Editing a minibinder against a Toxoplasma Ferlin 2 C2 domain

The target is a C2 domain of Ferlin 2 from Toxoplasma gondii: RKAVIDTNQVVEREAGSRLYHVYVTAYRVEDLPRSSKGARDPFVTCEFAGCKLKSTQARGCCSHTFNECFRFPVVTPLPEDAILIKIWDWNFMKADELIAVGRISFSELRTRQMVPRWF

The starting design is a minibinder of 91 residues: NQPIRFMIFVLIIEYYKNGKDDDLEDPELEKSLSEFLQSLTPEERKDFLENMLKTIDEFMEEDEYLKDPGSEDYKRLQKVKRALEKAAKAN

Predicted complex (target, then binder):
Amino acid sequence: RKAVIDTNQVVEREAGSRLYHVYVTAYRVEDLPRSSKGARDPFVTCEFAGCKLKSTQARGCCSHTFNECFRFPVVTPLPEDAILIKIWDWNFMKADELIAVGRISFSELRTRQMVPRWF
Amino acid sequence: NQPIRFMIFVLIIEYYKNGKDDDLEDPELEKSLSEFLQSLTPEERKDFLENMLKTIDEFMEEDEYLKDPGSEDYKRLQKVKRALEKAAKAN
């Protein structure tokens, strides 16, 4: 999954700006509690730099490996610092249920190139 | 701990880096990456790395700036790709 493929993004770097590509892999969810309607149908959203991206949807599981990568091409300074990851339970005829939220601070991570994180 | 757990892996590539390599010699980061990869089966490691490398390749194909083999950003992306390949091989 790609966040935005924008080949028209400004390539010229302004003084003080930094260009980054941030890859967020939603790898795996575990131990989803059953709902009143049975096992969950999870999917992941990732919000960063004004973009919101969504994974494929799993069906009827308590654990699932997504292994789906979101790509965010960004130029600093950013409007907000947070990479927000949300785990949802899909519902056929009503609003999806938010199950879990994880927040990662971009500014805390940008000096590192690779960071695994469990939530 | 909470009953729900989920795993995220974040990779950040900074373009136009001025020679500061703040994280390259961080043994705790390297250990953390190795532990993540070791928590995966060999098949899962392969799938993870193939997907990550495919995503990077697709990005390079779509960006004229990143297609230039002489550019520092291209060289830097190749270095990141090799590090990912090396990490998989070591695990």

At the site, the binder's first strand runs between two target strands, making backbone hydrogen bonds with the stretch from Leu19 to Glu30 on one side and Gln113 to Phe119 on the other. Its side chains alternate between the target's hydrophobic interior and an outer face bearing Tyr23, Tyr27 and Met114, which the binder's helices cover. Every structure and binding effect here is computed, and none is measured. Edits always name binder residues, and each design is compared with the working design, the best so far.

What does Phe6→Ser do, near the start of the binder's strand? It is predicted to weaken binding. Phe6 sits among the target's Val29, Ile85, Ile87, Ala100 and Phe119, whereas the serine design cannot be placed on the target with confidence. A small polar side chain would probably leave that oily pocket unfilled.

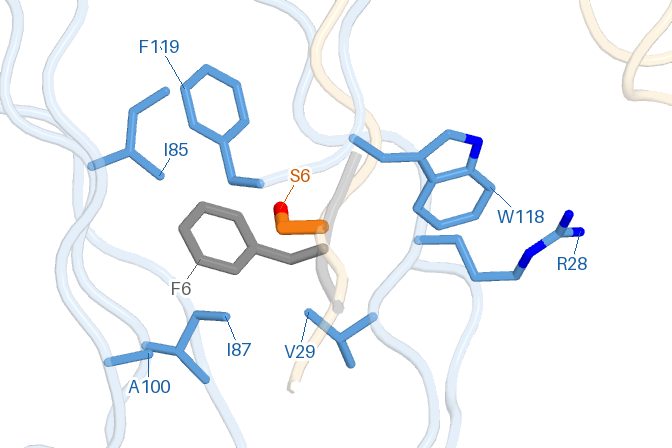
Phe6→Ser near the target's Val29, Ile85, Ile87 and Phe119, with the old side chain gray, the new one orange and target residues blue. The close-ups each come from a single predicted structure, whose polar contacts are dashed; the text follows the consensus of the predictions, so the two can differ.

How do Asp23→Met, in a loop, and Val80→Ile, in the third helix, fare together? Predicted affinity increases, and this becomes the working design. Asp23 only grazes the target's Thr111 and Gln113, while methionine rests against its Met114, a natural partner for a nonpolar chain. Val80 is at the fringe of the interface, and isoleucine makes no lasting contact there. The binder's Ser32 also gains contact with the target's Pro116. Neither edit is tested alone, so the credit is shared.

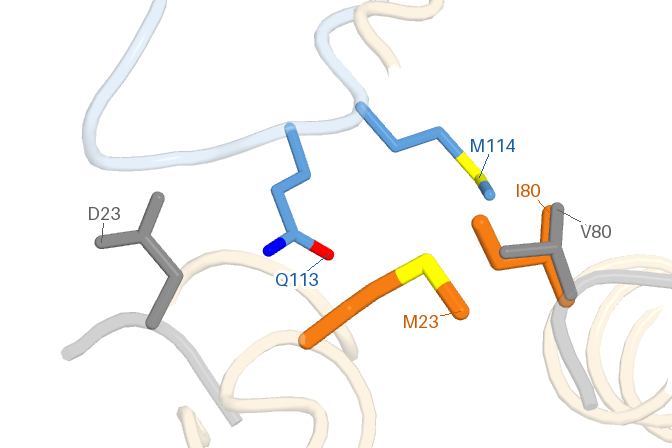
Asp23→Met and Val80→Ile by the target's Gln113 and Met114, with the old binder superimposed on the new pose.

What follows from Leu11→Pro, midway along the strand? The edit is predicted to be very damaging. Leu11 lies against the target's Tyr23 and Met114 and shares backbone hydrogen bonding with Tyr23; with proline, no reliable complex emerges. Proline lacks an amide hydrogen and distorts strands, so it likely spoils pairing as well as packing.

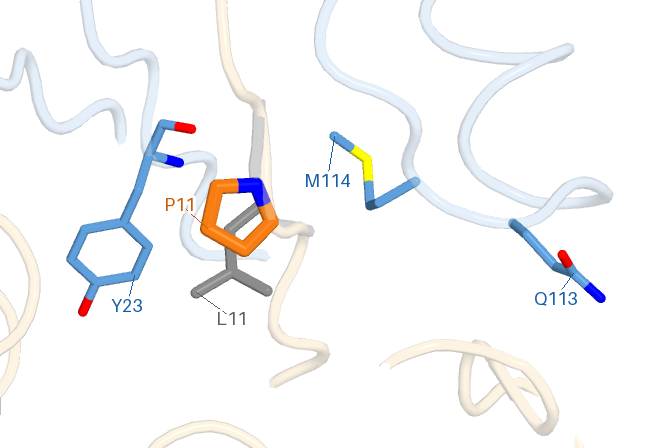
Leu11→Pro beside the target's Tyr23, Gln113 and Met114.

Where does Arg5→Thr leave the design? It is predicted to be tolerated, with no clear gain, so arginine stays. Arg5 forms a salt bridge with the target's Glu30 and leans on Trp118. Threonine gives up both but keeps the backbone hydrogen bond to Glu30, suggesting that strand pairing matters more here than charge.

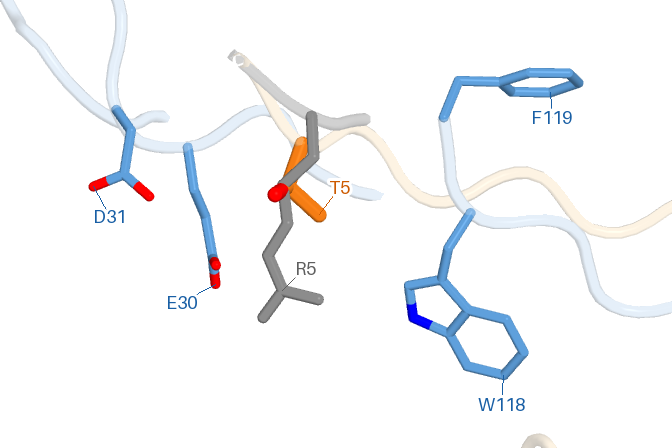
Arg5→Thr near the target's Glu30 and Trp118.

What is the effect of Leu11→Arg? This design is predicted to bind far more weakly. Arginine keeps leucine's contacts with the target's Tyr23 and Met114, but the binder's Phe48 loses the target's Thr25, and its Thr55 loses Tyr23. A long, charged chain may fit poorly beneath the helices, a cost that a new salt bridge from the binder's Asp63 to the target's Arg71 does not offset.

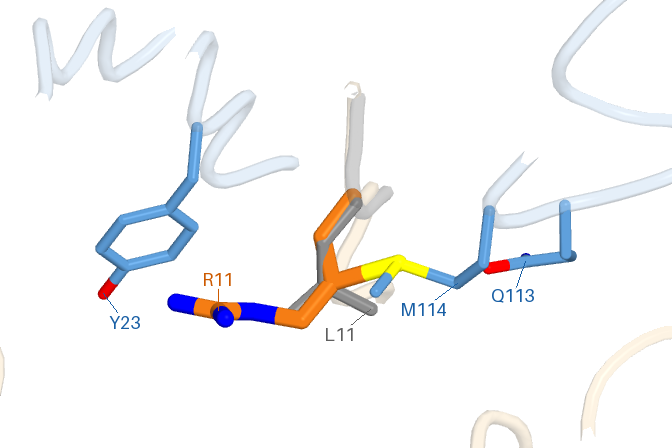
Leu11→Arg beside the target's Tyr23 and Met114.

How does the second helix take Phe48→Ser? The edit is predicted to weaken binding greatly. Phe48 covers the target's Thr25 and Tyr27, and with serine the binder's position becomes uncertain. The large nonpolar ring probably helps seat this helix on the target's sheet.

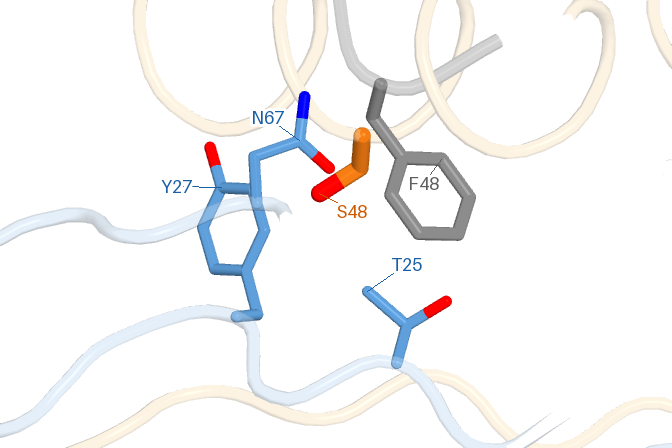
Phe48→Ser near the target's Thr25, Tyr27 and Asn67, with the variant overlaid on the earlier design's pose.

What happens with Ile4→Lys, just before the strand, and Phe9→Met, within it? Predicted affinity decreases sharply. Ile4 nestles against the target's Val29, Leu32, Ile99 and Ala100. Lysine keeps only Ile99 of these, hydrogen bonding to its backbone, and adds Pro33. Methionine retains Phe9's contacts with the target's Met114 and Pro116, trading Val115 for Thr25. Either a charge in a hydrophobic patch or the lost ring could be responsible.

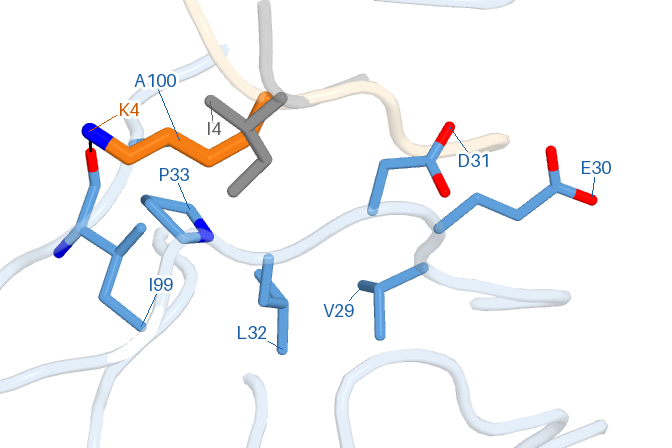
Ile4→Lys among the target's Val29, Leu32, Pro33, Ile99 and Ala100.

What comes of Met52→Pro, in the second helix? It is predicted to be highly damaging. Met52 only brushes the target's Tyr23 and Thr25, yet the proline design finds no dependable binding position. Since little direct contact is at stake, the likelier cause is proline disrupting the helix.

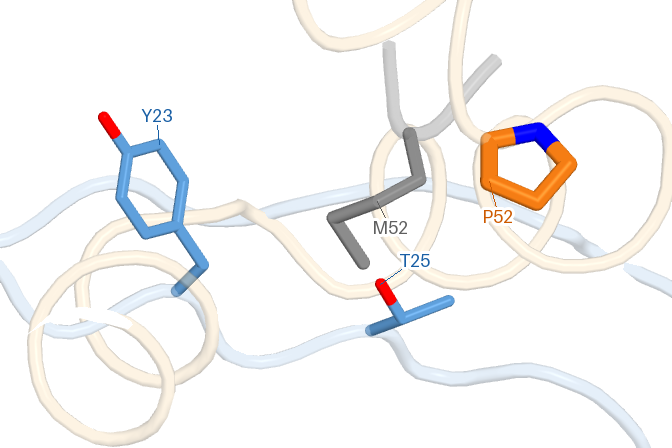
Met52→Pro near the target's Tyr23 and Thr25, with the variant overlaid on the earlier design's pose.

And Phe48→Glu? This design is predicted to bind much more weakly. The phenylalanine's packing against the target's Thr25 and Tyr27 gives way to an uncertain complex. Glutamate is longer than serine but charged, and the two results together suggest that this position needs nonpolar bulk.

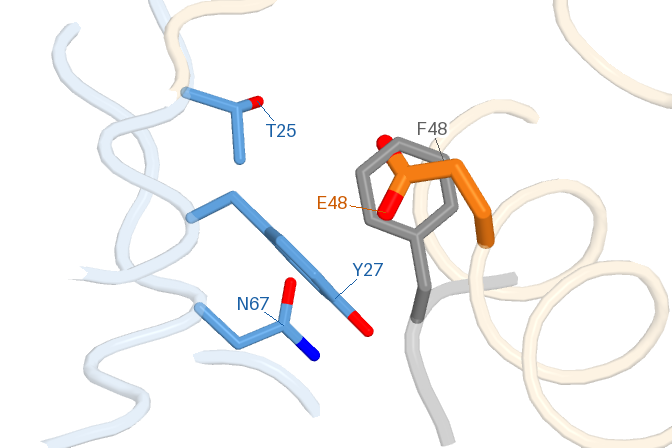
Phe48→Glu near the target's Thr25, Tyr27 and Asn67.

What does Val10→Phe do on the strand's inward face? It is predicted to strengthen binding, and it joins the working design. Valine touches the target's Val24 and Leu109. Phenylalanine keeps these and extends to Ile83, Ile85, Ile104, Val115 and Phe119, with the backbone bond to Val115 intact. The ring appears to fill hydrophobic space that valine leaves empty. The gain comes even though the binder's Met23 slips off the target's Met114.

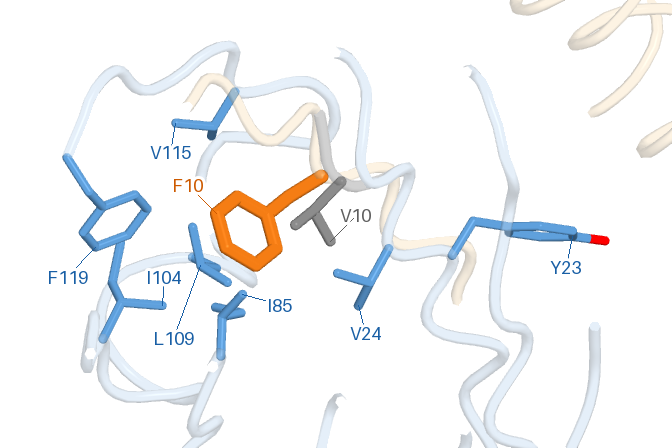
Val10→Phe among the target's Val24, Ile85, Ile104, Leu109, Val115 and Phe119.

How about Ile8→Phe, on the same face, with Asp22→Ser in a loop? The pair is predicted to weaken binding. Ile8 touches the target's Ala26, Ile85 and Phe119, and the ring adds Val24, Thr25 and Val44, but the binder's Phe10 loses its packing against Val115. Residue 22 stays marginal, near the target's Gln113. Crowding between neighboring rings is plausible, though the loop edit cannot be ruled out.

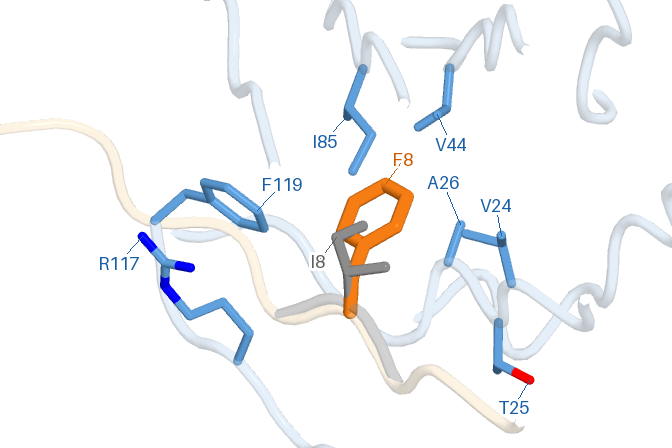
Ile8→Phe among the target's Val24, Ala26, Val44, Ile85 and Phe119.

What is the result of Leu11→Ile? Predicted affinity decreases steeply. Isoleucine meets the target's Tyr23 and Met114 just as leucine does, so its own contacts offer no explanation. However, the binder's Thr55 loses the target's Tyr23 and its Phe59 loses His21. Taken with proline and arginine, this suggests that leucine's particular shape helps the second helix settle over the strand.

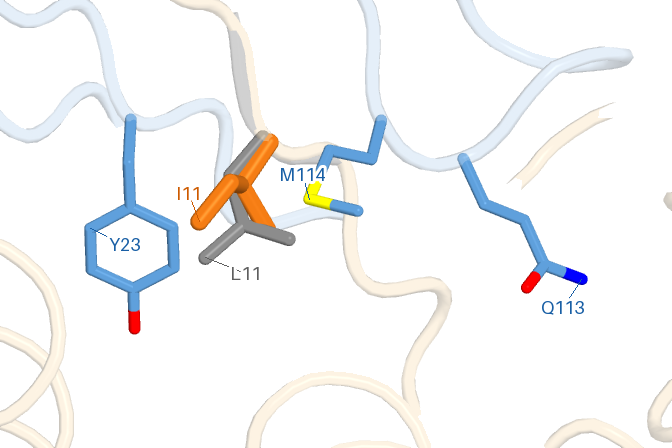
Leu11→Ile beside the target's Tyr23 and Met114.

How do Met7→Ala, in the strand, and Glu62→Lys, in the second helix, play out? Together they are predicted to be severely damaging. Alanine keeps the backbone pairing and touches the target's Tyr27 and Trp118, but cannot reach Pro116 and Arg117 as methionine does. Glu62 forms a salt bridge with the target's Arg71, while lysine, with the same charge as arginine, finds no steady partner. Either loss may account for the result.

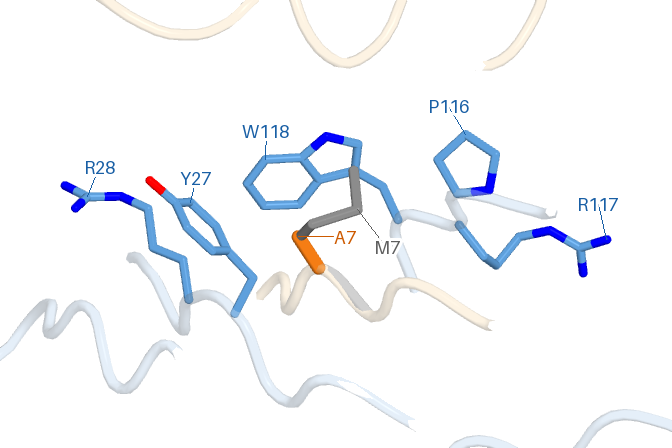
Met7→Ala near the target's Tyr27, Pro116, Arg117 and Trp118.

What does Ile4→Trp bring? Predicted affinity is about unchanged, and isoleucine stays. Tryptophan keeps the target's Leu32 and Ala100 and adds Pro33, but leaves Val29, Ile87 and Ile99. This loop position seems able to accommodate a large ring without profiting from it.

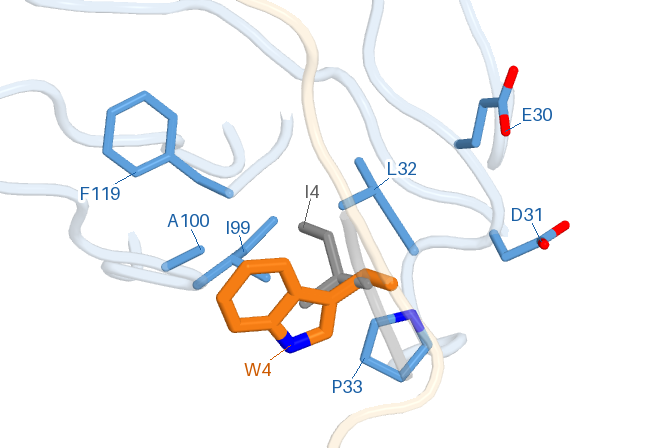
Ile4→Trp near the target's Leu32, Pro33, Ile99 and Ala100.

How does Phe6→Met compare? The design is predicted to bind more weakly. Methionine still touches the target's Val29, Ile85, Ile87 and Phe119, but misses Ala100, Val101 and Gly102, and the binder's Ile4 loses part of its own packing. Alongside serine, this implies that the pocket favors a broad ring, and that hydrophobicity alone is not enough.

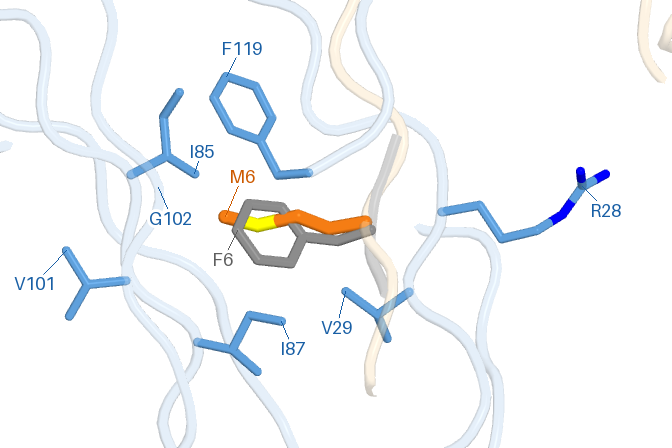
Phe6→Met among the target's Val29, Ile85, Ile87, Val101, Gly102 and Phe119.

What of Ile4→Tyr combined with Ile12→Thr, farther along the strand? The pair is predicted to be tolerated, and the working design stands. Tyrosine, like tryptophan, settles on the target's Leu32, Pro33 and Ala100. Threonine keeps Ile12's contact with the target's Tyr20 and its backbone bond to Gln113, while shedding Val22, Leu109 and Arg110. That packing may be dispensable, unless one edit masks the other.

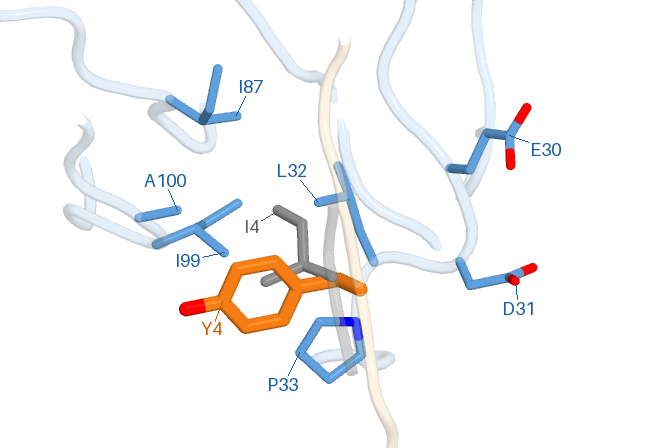
Ile4→Tyr near the target's Leu32, Pro33, Ile87, Ile99 and Ala100.

What does Phe10→Tyr change? It is predicted to weaken binding drastically. Tyrosine still touches the target's Val24, Ile104, Leu109 and Val115, but loses Ile83, Ile85, Phe119 and the backbone bond to Val115. A pocket that favors phenylalanine over valine probably has neither room nor a polar partner for an added hydroxyl.

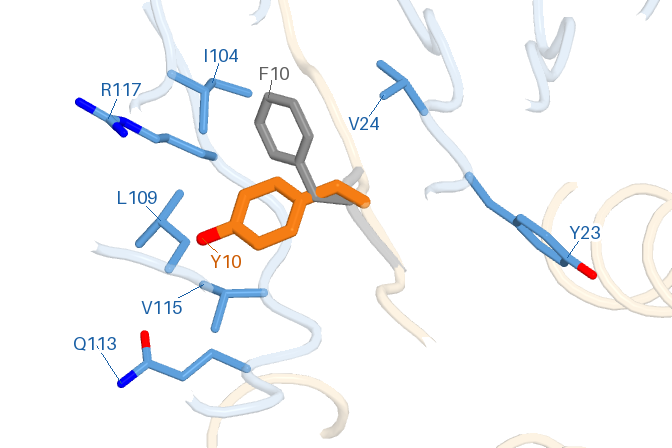
Phe10→Tyr among the target's Val24, Ile104, Leu109 and Val115.

How does Ser32→Trp fare in the first helix? Predicted affinity decreases greatly. Serine lightly touches the target's Pro116, whereas tryptophan lies against both Pro116 and Arg112. These added contacts do not explain the drop, though such a bulky ring may be hard to fit between helix and target.

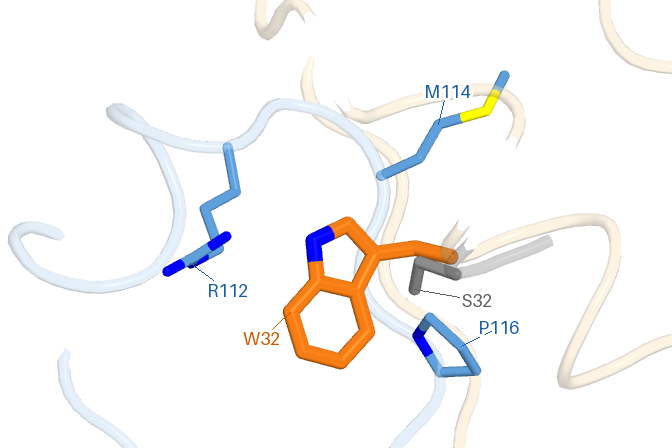
Ser32→Trp near the target's Arg112, Met114 and Pro116.

What does Ile13→Phe do, toward the end of the strand? The design is predicted to bind more tightly and becomes the working design. Phenylalanine keeps the backbone bond to the target's His21 but loses isoleucine's contact with Tyr23. Nearby, the binder's Tyr15 gains the target's Tyr20, while its Glu14 loses Arg18. The contacts give no clear reason for the improvement.

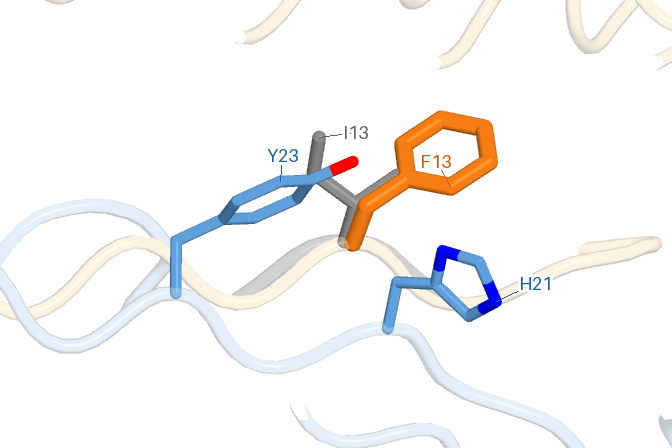
Ile13→Phe beside the target's His21 and Tyr23.

The best design overall carries Val10→Phe, Ile13→Phe, Asp23→Met and Val80→Ile. It is predicted to bind far more tightly than the starting design, and its interface is modelled with confidence: NQPIRFMIFFLIFEYYKNGKDDMLEDPELEKSLSEFLQSLTPEERKDFLENMLKTIDEFMEEDEYLKDPGSEDYKRLQKIKRALEKAAKAN

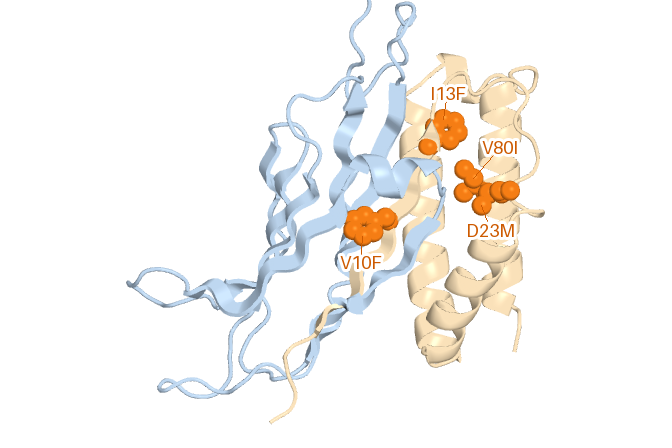
The final complex, with the target pale blue, the binder pale orange and side chains that differ from the start shown as orange spheres.

For this target, the predictions favor an unbroken binder strand paired along both edges, with nonpolar side chains matched to each pocket. Facing inward, they favor phenylalanine at 6, against the target's Val29, Ile85 and Ile87, and at 10, against Val24, Ile104 and Leu109, with isoleucine retained between them at 8. Facing outward, they favor leucine at 11, on the target's Tyr23 and Met114, and phenylalanine at 13, while the second helix needs nonpolar bulk like Phe48 over the target's Tyr27.

The binder's Met7, Phe9, Met23, Glu62 and Ile80 look worth keeping, though the evidence comes only from paired edits. Position 5 can spare its salt bridge, position 4 accepts aromatic rings, and position 12 may accept threonine. The predictions argue against proline at 11 or 52, smaller side chains at 6, tyrosine at 10, arginine or even isoleucine at 11, polar residues at 48 and tryptophan at 32.